# Changing a minibinder against a Ner winged helix-turn-helix protein

Our starting design is a 93-residue minibinder that rests its first and fourth helices against the target, a Ner winged helix-turn-helix DNA-binding domain-containing protein from Acetobacteraceae.

Target sequence: MAQKPMGMHPEDIKAALRKMFGSLAAFSVMIGRDSRAVSKTIATPGYSVPIEREIAKALKVAVKAIWPDRYHSDGTPVSFVVPRIPTALRGSAHRQNEVAA

Starting design: DSPVLTNLKTALKMYRGAIDPNSKLYKAAKEILDFAKAGKSEEAIAAQKNALKVGDEERPKLSKREKIQLKGFKAILRFFIRELRAEIAAANN

Predicted starting complex, target first:
């Protein structure tokens, strides 16, 4: 039954943030991001790990509890697309598993 | 503790537009936070109304990016004013 975390449905994430702050757009710009950035992050795996962390901070839950399919078991983010950055930079910036649990 | 005040505290701590600690807007936002920490909902409403006024007064001095951030901040303050008023009204009934 609970063999893996259920996570939050995108509409439930949006509803929770709207209930807490009134508007996703206002929340986005308040944290220094484009007005659509929070909505895009919710909709699009891999769009922005930093914004996923901001949403998790606001909801006071672990980021993996919101998006279990976006993170490995050790908490590092999963790659969802072939990176457009050069291969030499790819392994150092985004998919590093360097933090002990 | 008030769930609305808890969310207001979270919003103020996450706000990125109050960069200059000597600005009137930073000081106004800190006043809201202080009243929210003290559980003083009516005072937090008044402090939010003051911050809206300060934001309007300071707006001509802000960069384009800062104006966008201020717009978001003001929308959130207006939301919390409504929510605190509703919470107080519910507690009085």
């Amino acid at each position: 039954m609970a063999q893996k975390p259920m996570g939050m449905h995108p509409e439930d994430i949006k509803a929770a943030l709207r209930k807490m702050f009134g508007s996703l757009a206002a929340f986005s710009v308040m944290i220094g991001r484009d007005s659509r950035a929070v909505s895009k992050t919710i909709a699009t795996p891999g769009y922005s790990v930093p914004i996923e962390r901001e949403i998790a901070k606001a909801l006071k839950v672990a980021v993996k509890a919101i998006w279990p399919d976006r993170y490995h078991s050790d908490g590092t983010p999963v790659s969802f697309v072939v990176p457009r950055i050069p291969t030499a930079l790819r392994g150092s910036a985004h998919r590093q598993n360097e933090v002990a649990a | 503790d008030s769930p609305v005040l808890t969310n207001l505290k979270t919003a103020l701590k996450m706000y990125r537009g109050a960069i200059d600690p000597n600005s009137k807007l930073y000081k106004a936002a800190k006043e809201i936070l202080d009243f929210a920490k003290a559980g003083k909902s009516e005072e937090a409403i008044a402090a939010q109304k003051n911050a809206l006024k300060v934001g309007d007064e300071e707006r001509p001095k802000l960069s384009k990016r800062e104006k966008i951030q201020l717009k978001g901040f003001k929308a959130i303050l207006r939301f919390f004013i409504r929510e605190l008023r509703a919470e107080i009204a519910a507690a009085n009934n």

On helix 1, binder N7 lies against target M20, A11 against target F21, and Y15 against target M30. Binder T10 hydrogen-bonds to target K60, and M14 nestles among target F27, E54, K57 and A58. On helix 4, binder I76, F79 and F80 gather around target F21, while I68 meets target V29.

The structures and binding changes we will discuss are all predictions for each variant, not measurements. Each mutant is built on, and compared with, the best design so far, which we call the working design.

## F79->Y

We begin with F79->Y, and predicted affinity is about the same. On helix 4, the phenylalanine covers target F21 and G22. Tyrosine keeps both, reaches target K19 and hydrogen-bonds to its backbone. The new bond may only repay the cost of taking the hydroxyl out of water. We keep F79.

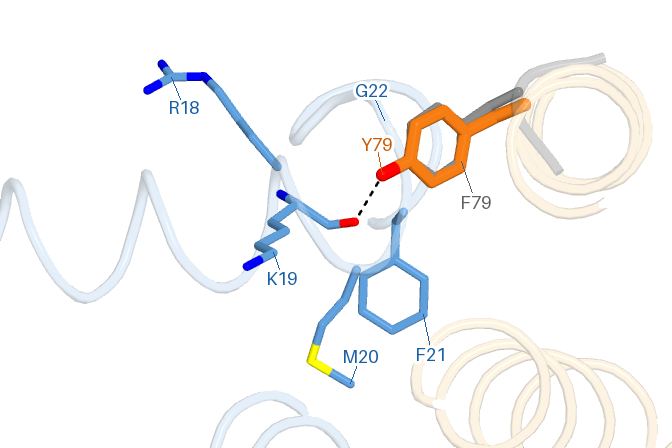
F79->Y beside target K19, F21 and G22, with the old side chain gray, the new one orange and target residues blue. Each close-up shows one of several predicted models, with close polar atoms joined by dashes; the text counts only contacts that most of the models share.

## M14->K

M14->K brings a large predicted loss. Methionine fits against target F27 and A58, flanked by E54 and K57, whereas the lysine mutant cannot be placed reliably. A charge is probably costly in this partly nonpolar niche, so M14 stays.

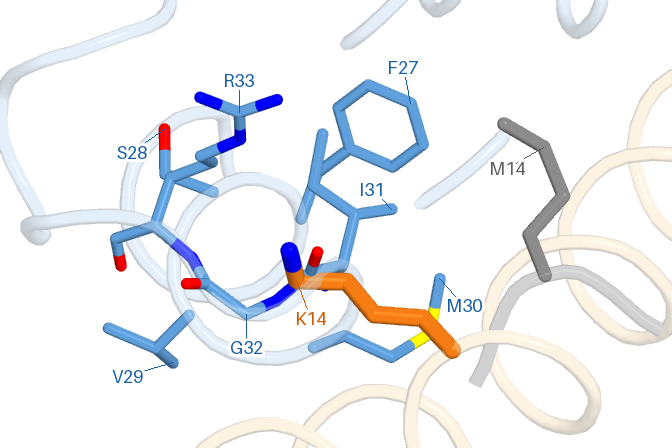
M14->K, overlaid on the earlier pose, with target F27 through R33.

## A11->G

With A11->G, predicted affinity is lower. Alanine's methyl group rests on target F21, while glycine only grazes target F21 and M30. Removing the methyl likely costs packing and may also loosen helix 1. We retain alanine.

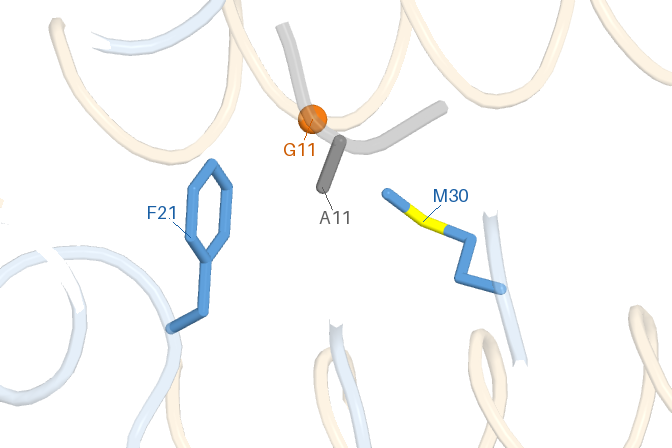
A11->G near target F21 and M30.

## N7->L and F79->I

Together, N7->L and F79->I are computed to be strongly unfavorable. The original residues touch target M20 from helix 1 and target F21 and G22 from helix 4. The mutant has no dependable pose, so we cannot trace its contacts or divide the blame. Neither change is kept.

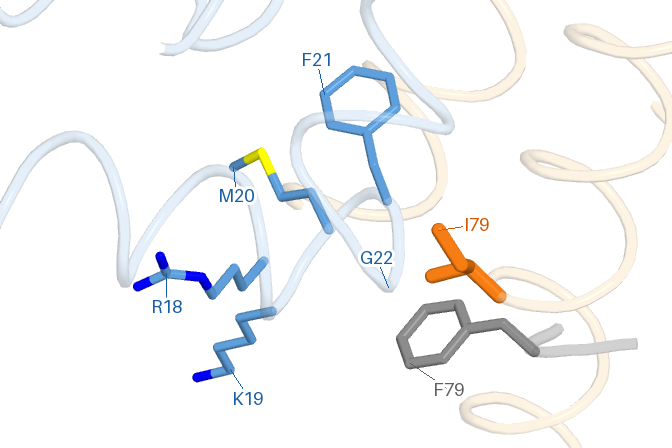
F79->I beside target R18 through G22.

## N7->F and F79->L

Pairing N7->F with F79->L makes predicted affinity much lower. Again, the contacts with target M20, F21 and G22 give way to an uncertain placement. Hydrophobic character alone seems insufficient at these positions, and the starting design stands.

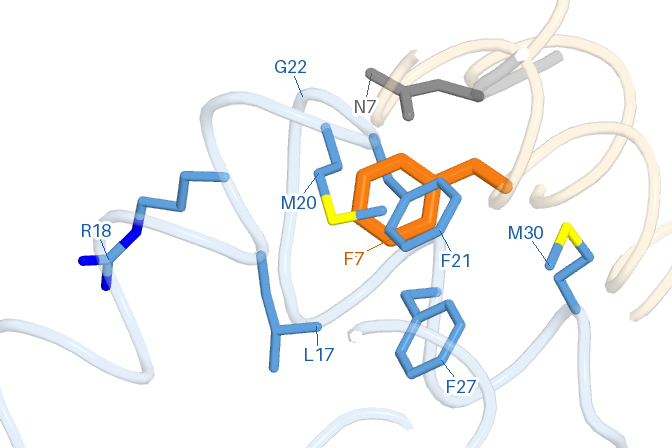
N7->F, overlaid on the earlier pose, with target residues including M20 and F21.

## G72->W

For G72->W, the result is a large predicted loss. This helix 4 glycine just brushes target A26 and V29, and with tryptophan no clear binding arrangement emerges. The helices probably approach too closely to admit a bulky ring. Glycine stays.

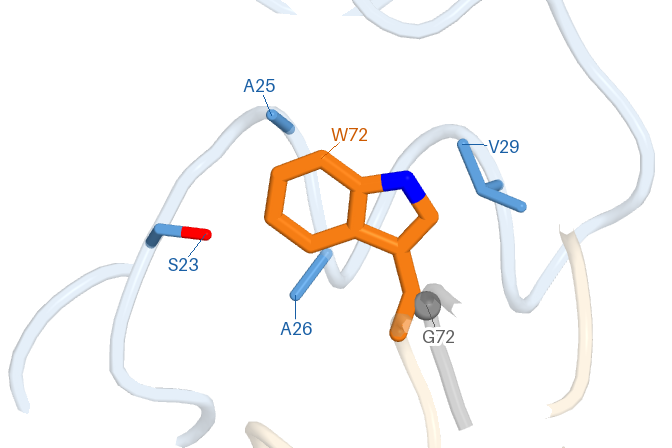
G72->W facing target S23, A25, A26 and V29.

## N7->M and R16->A

The combination of N7->M and R16->A is computed to be unfavorable. Methionine touches target M20 as asparagine does, and position 16, also on helix 1, has no lasting target contact in either form. Binder F79 even picks up target K19. The contacts do not explain this loss, and we drop the pair.

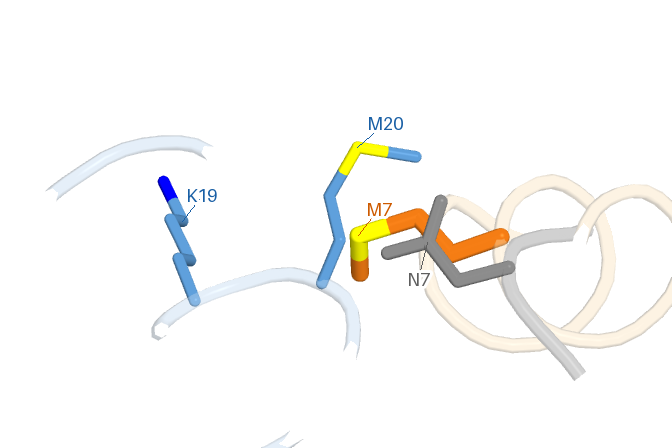
N7->M beside target K19 and M20.

## F80->H

F80->H gives a predicted gain. Phenylalanine leans on target F21, whereas histidine hydrogen-bonds to the backbone of target M20. Elsewhere, binder T10 gains contact with target M20, and F79 with target K19. A smaller, polar ring plausibly suits this spot because it can satisfy a backbone group beside the hydrophobic patch. This mutant becomes the working design.

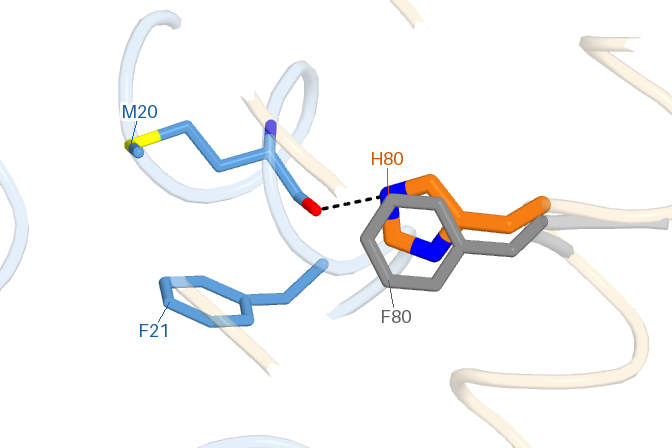
F80->H next to target M20 and F21.

## Y15->N and G72->L

Predicted affinity is far lower with Y15->N and G72->L. Beforehand, the tyrosine lies on target M30 and the glycine skims target A26, V29 and M30. Afterward, the pose is uncertain. Crowding at position 72 would agree with the tryptophan mutant, but losing the tyrosine ring could matter too. We keep neither change.

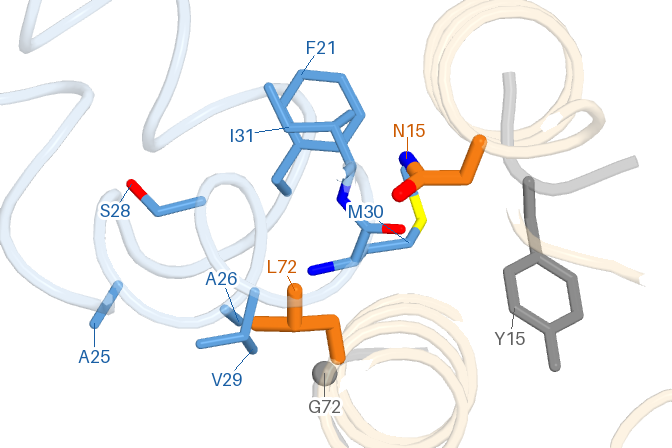
G72->L and Y15->N, overlaid on the earlier pose, with target residues including A26, V29 and M30.

## I68->K

I68->K is computed to be roughly neutral. Both side chains rest on target V29, so lysine's carbon chain may stand in for isoleucine while its charge remains in water. The working design keeps I68.

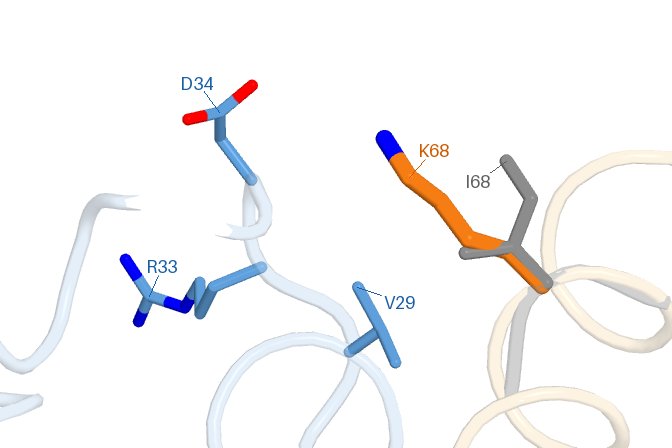
I68->K near target V29, R33 and D34.

## A11->V and F79->L

Combining A11->V with F79->L leaves predicted affinity essentially level. Valine maintains the contact with target F21. Leucine also holds F21 but gives up target K19 and G22, while binder A18 gains target I31. The changes may be individually harmless or may offset each other. Neither goes forward.

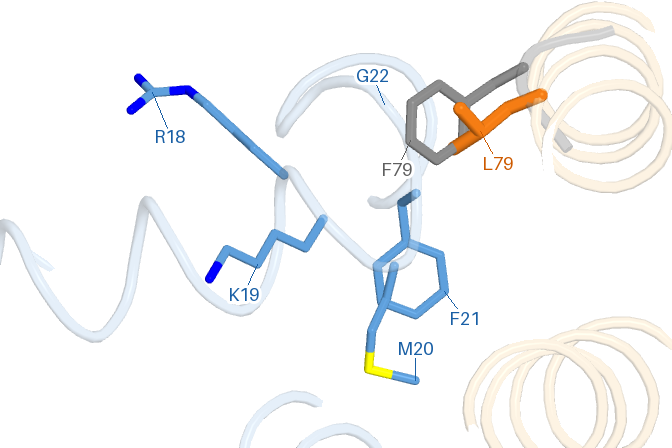
F79->L alongside target R18 through G22.

## F73->N

F73->N is computed to be highly unfavorable. The helix 4 phenylalanine presses on target M30, which asparagine scarcely reaches. The effect extends to helix 1: binder T10 loses target M20 and its hydrogen bond to target K60, and M14 loses target E54. This suggests that the ring helps seat both helices, and we retain it.

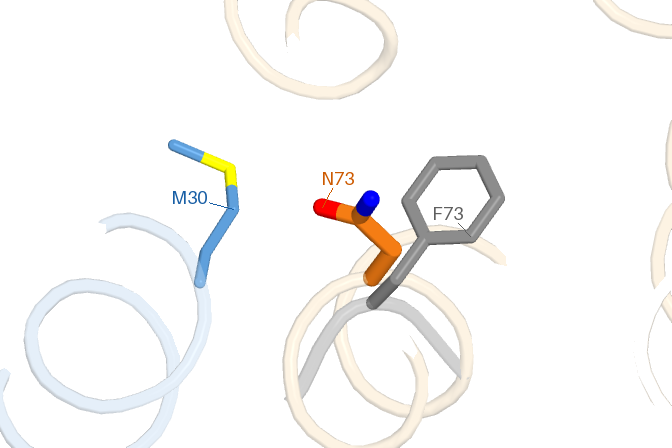
F73->N opposite target M30.

## N7->Y and A11->P

With N7->Y and A11->P, predicted affinity is higher. Tyrosine extends position 7 from target M20 to K19 as well, and proline touches target M20 in addition to F21. Binder M14 trades target E54 for F21, and I68 gains target G32. Binder Q69 now lies against target M30, giving up a hydrogen bond to its backbone and a contact with target G32.

Proline usually disrupts helices, but here its compact ring, or a local bend, may improve the fit. This mutant alone cannot separate the two changes. Both join H80 in the working design.

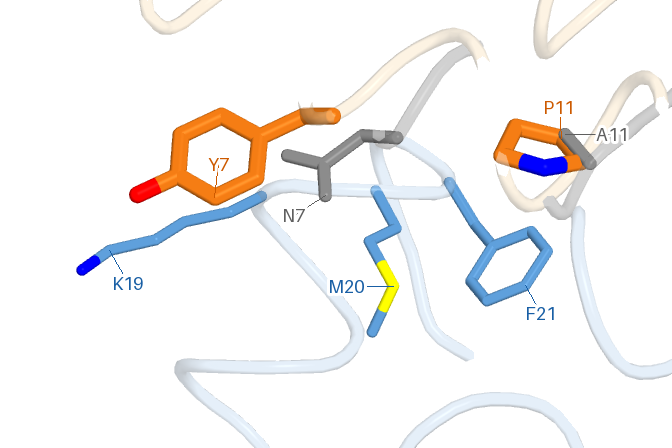
A11->P and N7->Y beside target K19, M20 and F21.

## Y7->N and Q69->R

Y7->N with Q69->R produces no clear predicted gain or loss. Asparagine now reaches target K19 and M20, just as tyrosine does. On helix 4, arginine keeps target M30, adds G32 and hydrogen-bonds to the backbone of target I31. Tyrosine may therefore be dispensable, unless arginine is compensating. The working design is unchanged.

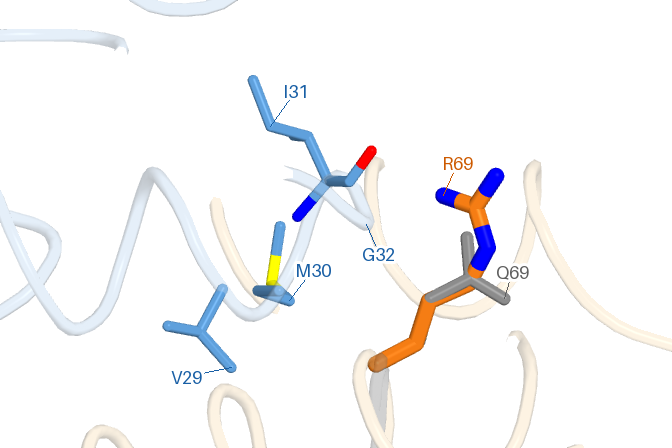
Q69->R near target V29 through G32.

## Y7->I and I76->M

A predicted loss follows from Y7->I and I76->M. Position 7 keeps target K19 and M20, while position 76 keeps target F21 and M30 but loses A26. Binder M14, I68 and Q69 lose target K57, G32 and M30, respectively, although F79 gains target K19 and H80 settles against target M20. Branched isoleucine may fit position 76 better than flexible methionine, but either change could be responsible. We discard both.

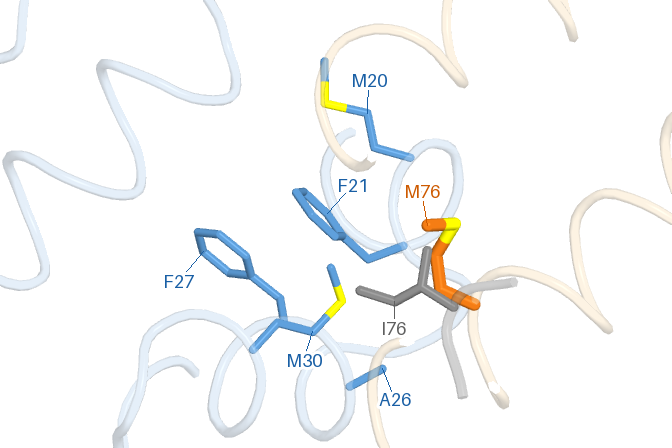
I76->M among target residues including F21, A26 and M30.

## R65->N

Predicted affinity holds about steady with R65->N. This helix 4 arginine only brushes target I31 and G32, and asparagine makes no persistent contact. Binder I68 loses target V29 and G32, and K71 loses target V29, while M14 regains target E54. This edge of the interface seems forgiving. R65 remains.

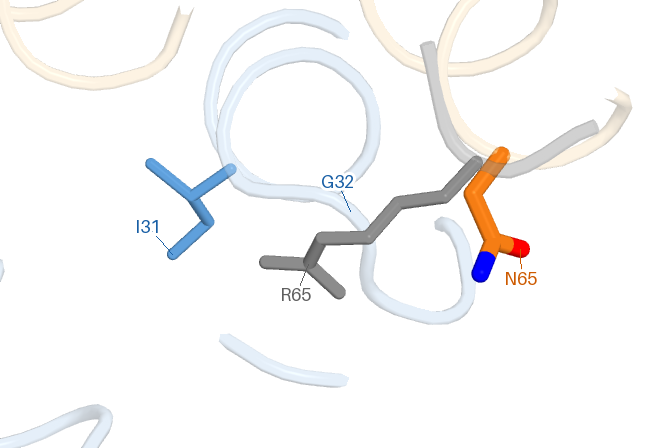
R65->N near target I31 and G32.

## I68->L and Q69->K

I68->L and Q69->K together are computed to be about neutral. Leucine preserves the contacts with target V29 and G32, and lysine extends from target M30 to I31 and G32. Those added contacts may be too exposed to contribute much, and we do not adopt the pair.

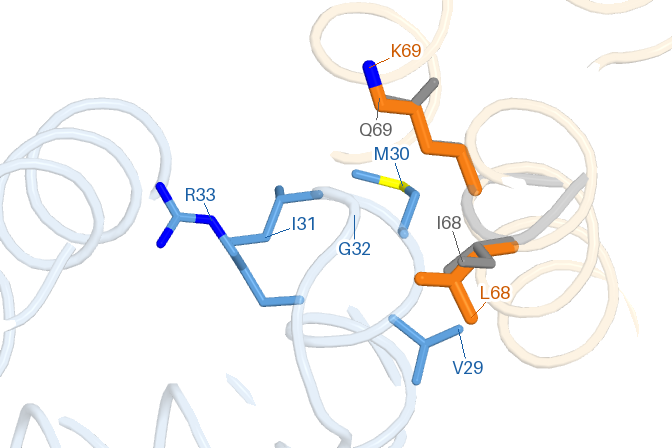
Q69->K and I68->L along target V29 through R33.

## Y7->N and E83->M

Y7->N with E83->M makes little difference to predicted affinity. Position 7 still touches target K19 and M20, and position 83 on helix 4 has no consistent target contact before or after. This hints that P11 matters more than Y7 in their shared predicted gain, though proline is never tested alone. Neither change is taken up.

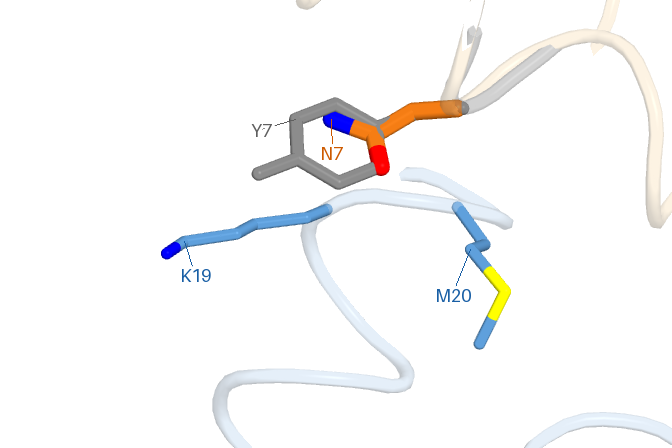
Y7->N beside target K19 and M20.

## The design with N7->Y, A11->P and F80->H

The best design overall carries N7->Y, A11->P and F80->H. Its predicted affinity is much higher than that of the starting design, and its interface is modelled with confidence.

Final sequence: DSPVLTYLKTPLKMYRGAIDPNSKLYKAAKEILDFAKAGKSEEAIAAQKNALKVGDEERPKLSKREKIQLKGFKAILRFHIRELRAEIAAANN

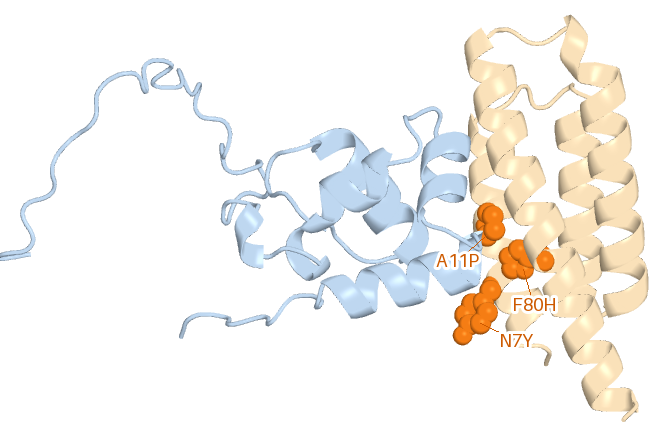
The whole final complex, with the target pale blue, the binder pale orange and side chains that differ from the start as orange spheres.

So what does this target want? The predictions favor a close nonpolar fit over target M20, F21, F27 and M30. On binder helix 1, that means methionine at 14 and a compact side chain at 11, with proline in the best design. On helix 4, they favor phenylalanine at 73, glycine at 72 to leave room, and histidine at 80 to hydrogen-bond to the target backbone. Binder Y15 and I76 also look worth keeping, although each is changed only as part of a pair.

There is more freedom at binder positions 65, 68, 69 and 83. Position 79 accepts phenylalanine or tyrosine, and position 7 accepts tyrosine or asparagine alongside P11. Extra contacts at these tolerant sites, even hydrogen bonds, need not bring a predicted gain. Above all, the predictions argue against lysine at 14, glycine at 11, bulk at 72, and a small polar side chain in place of the ring at 73.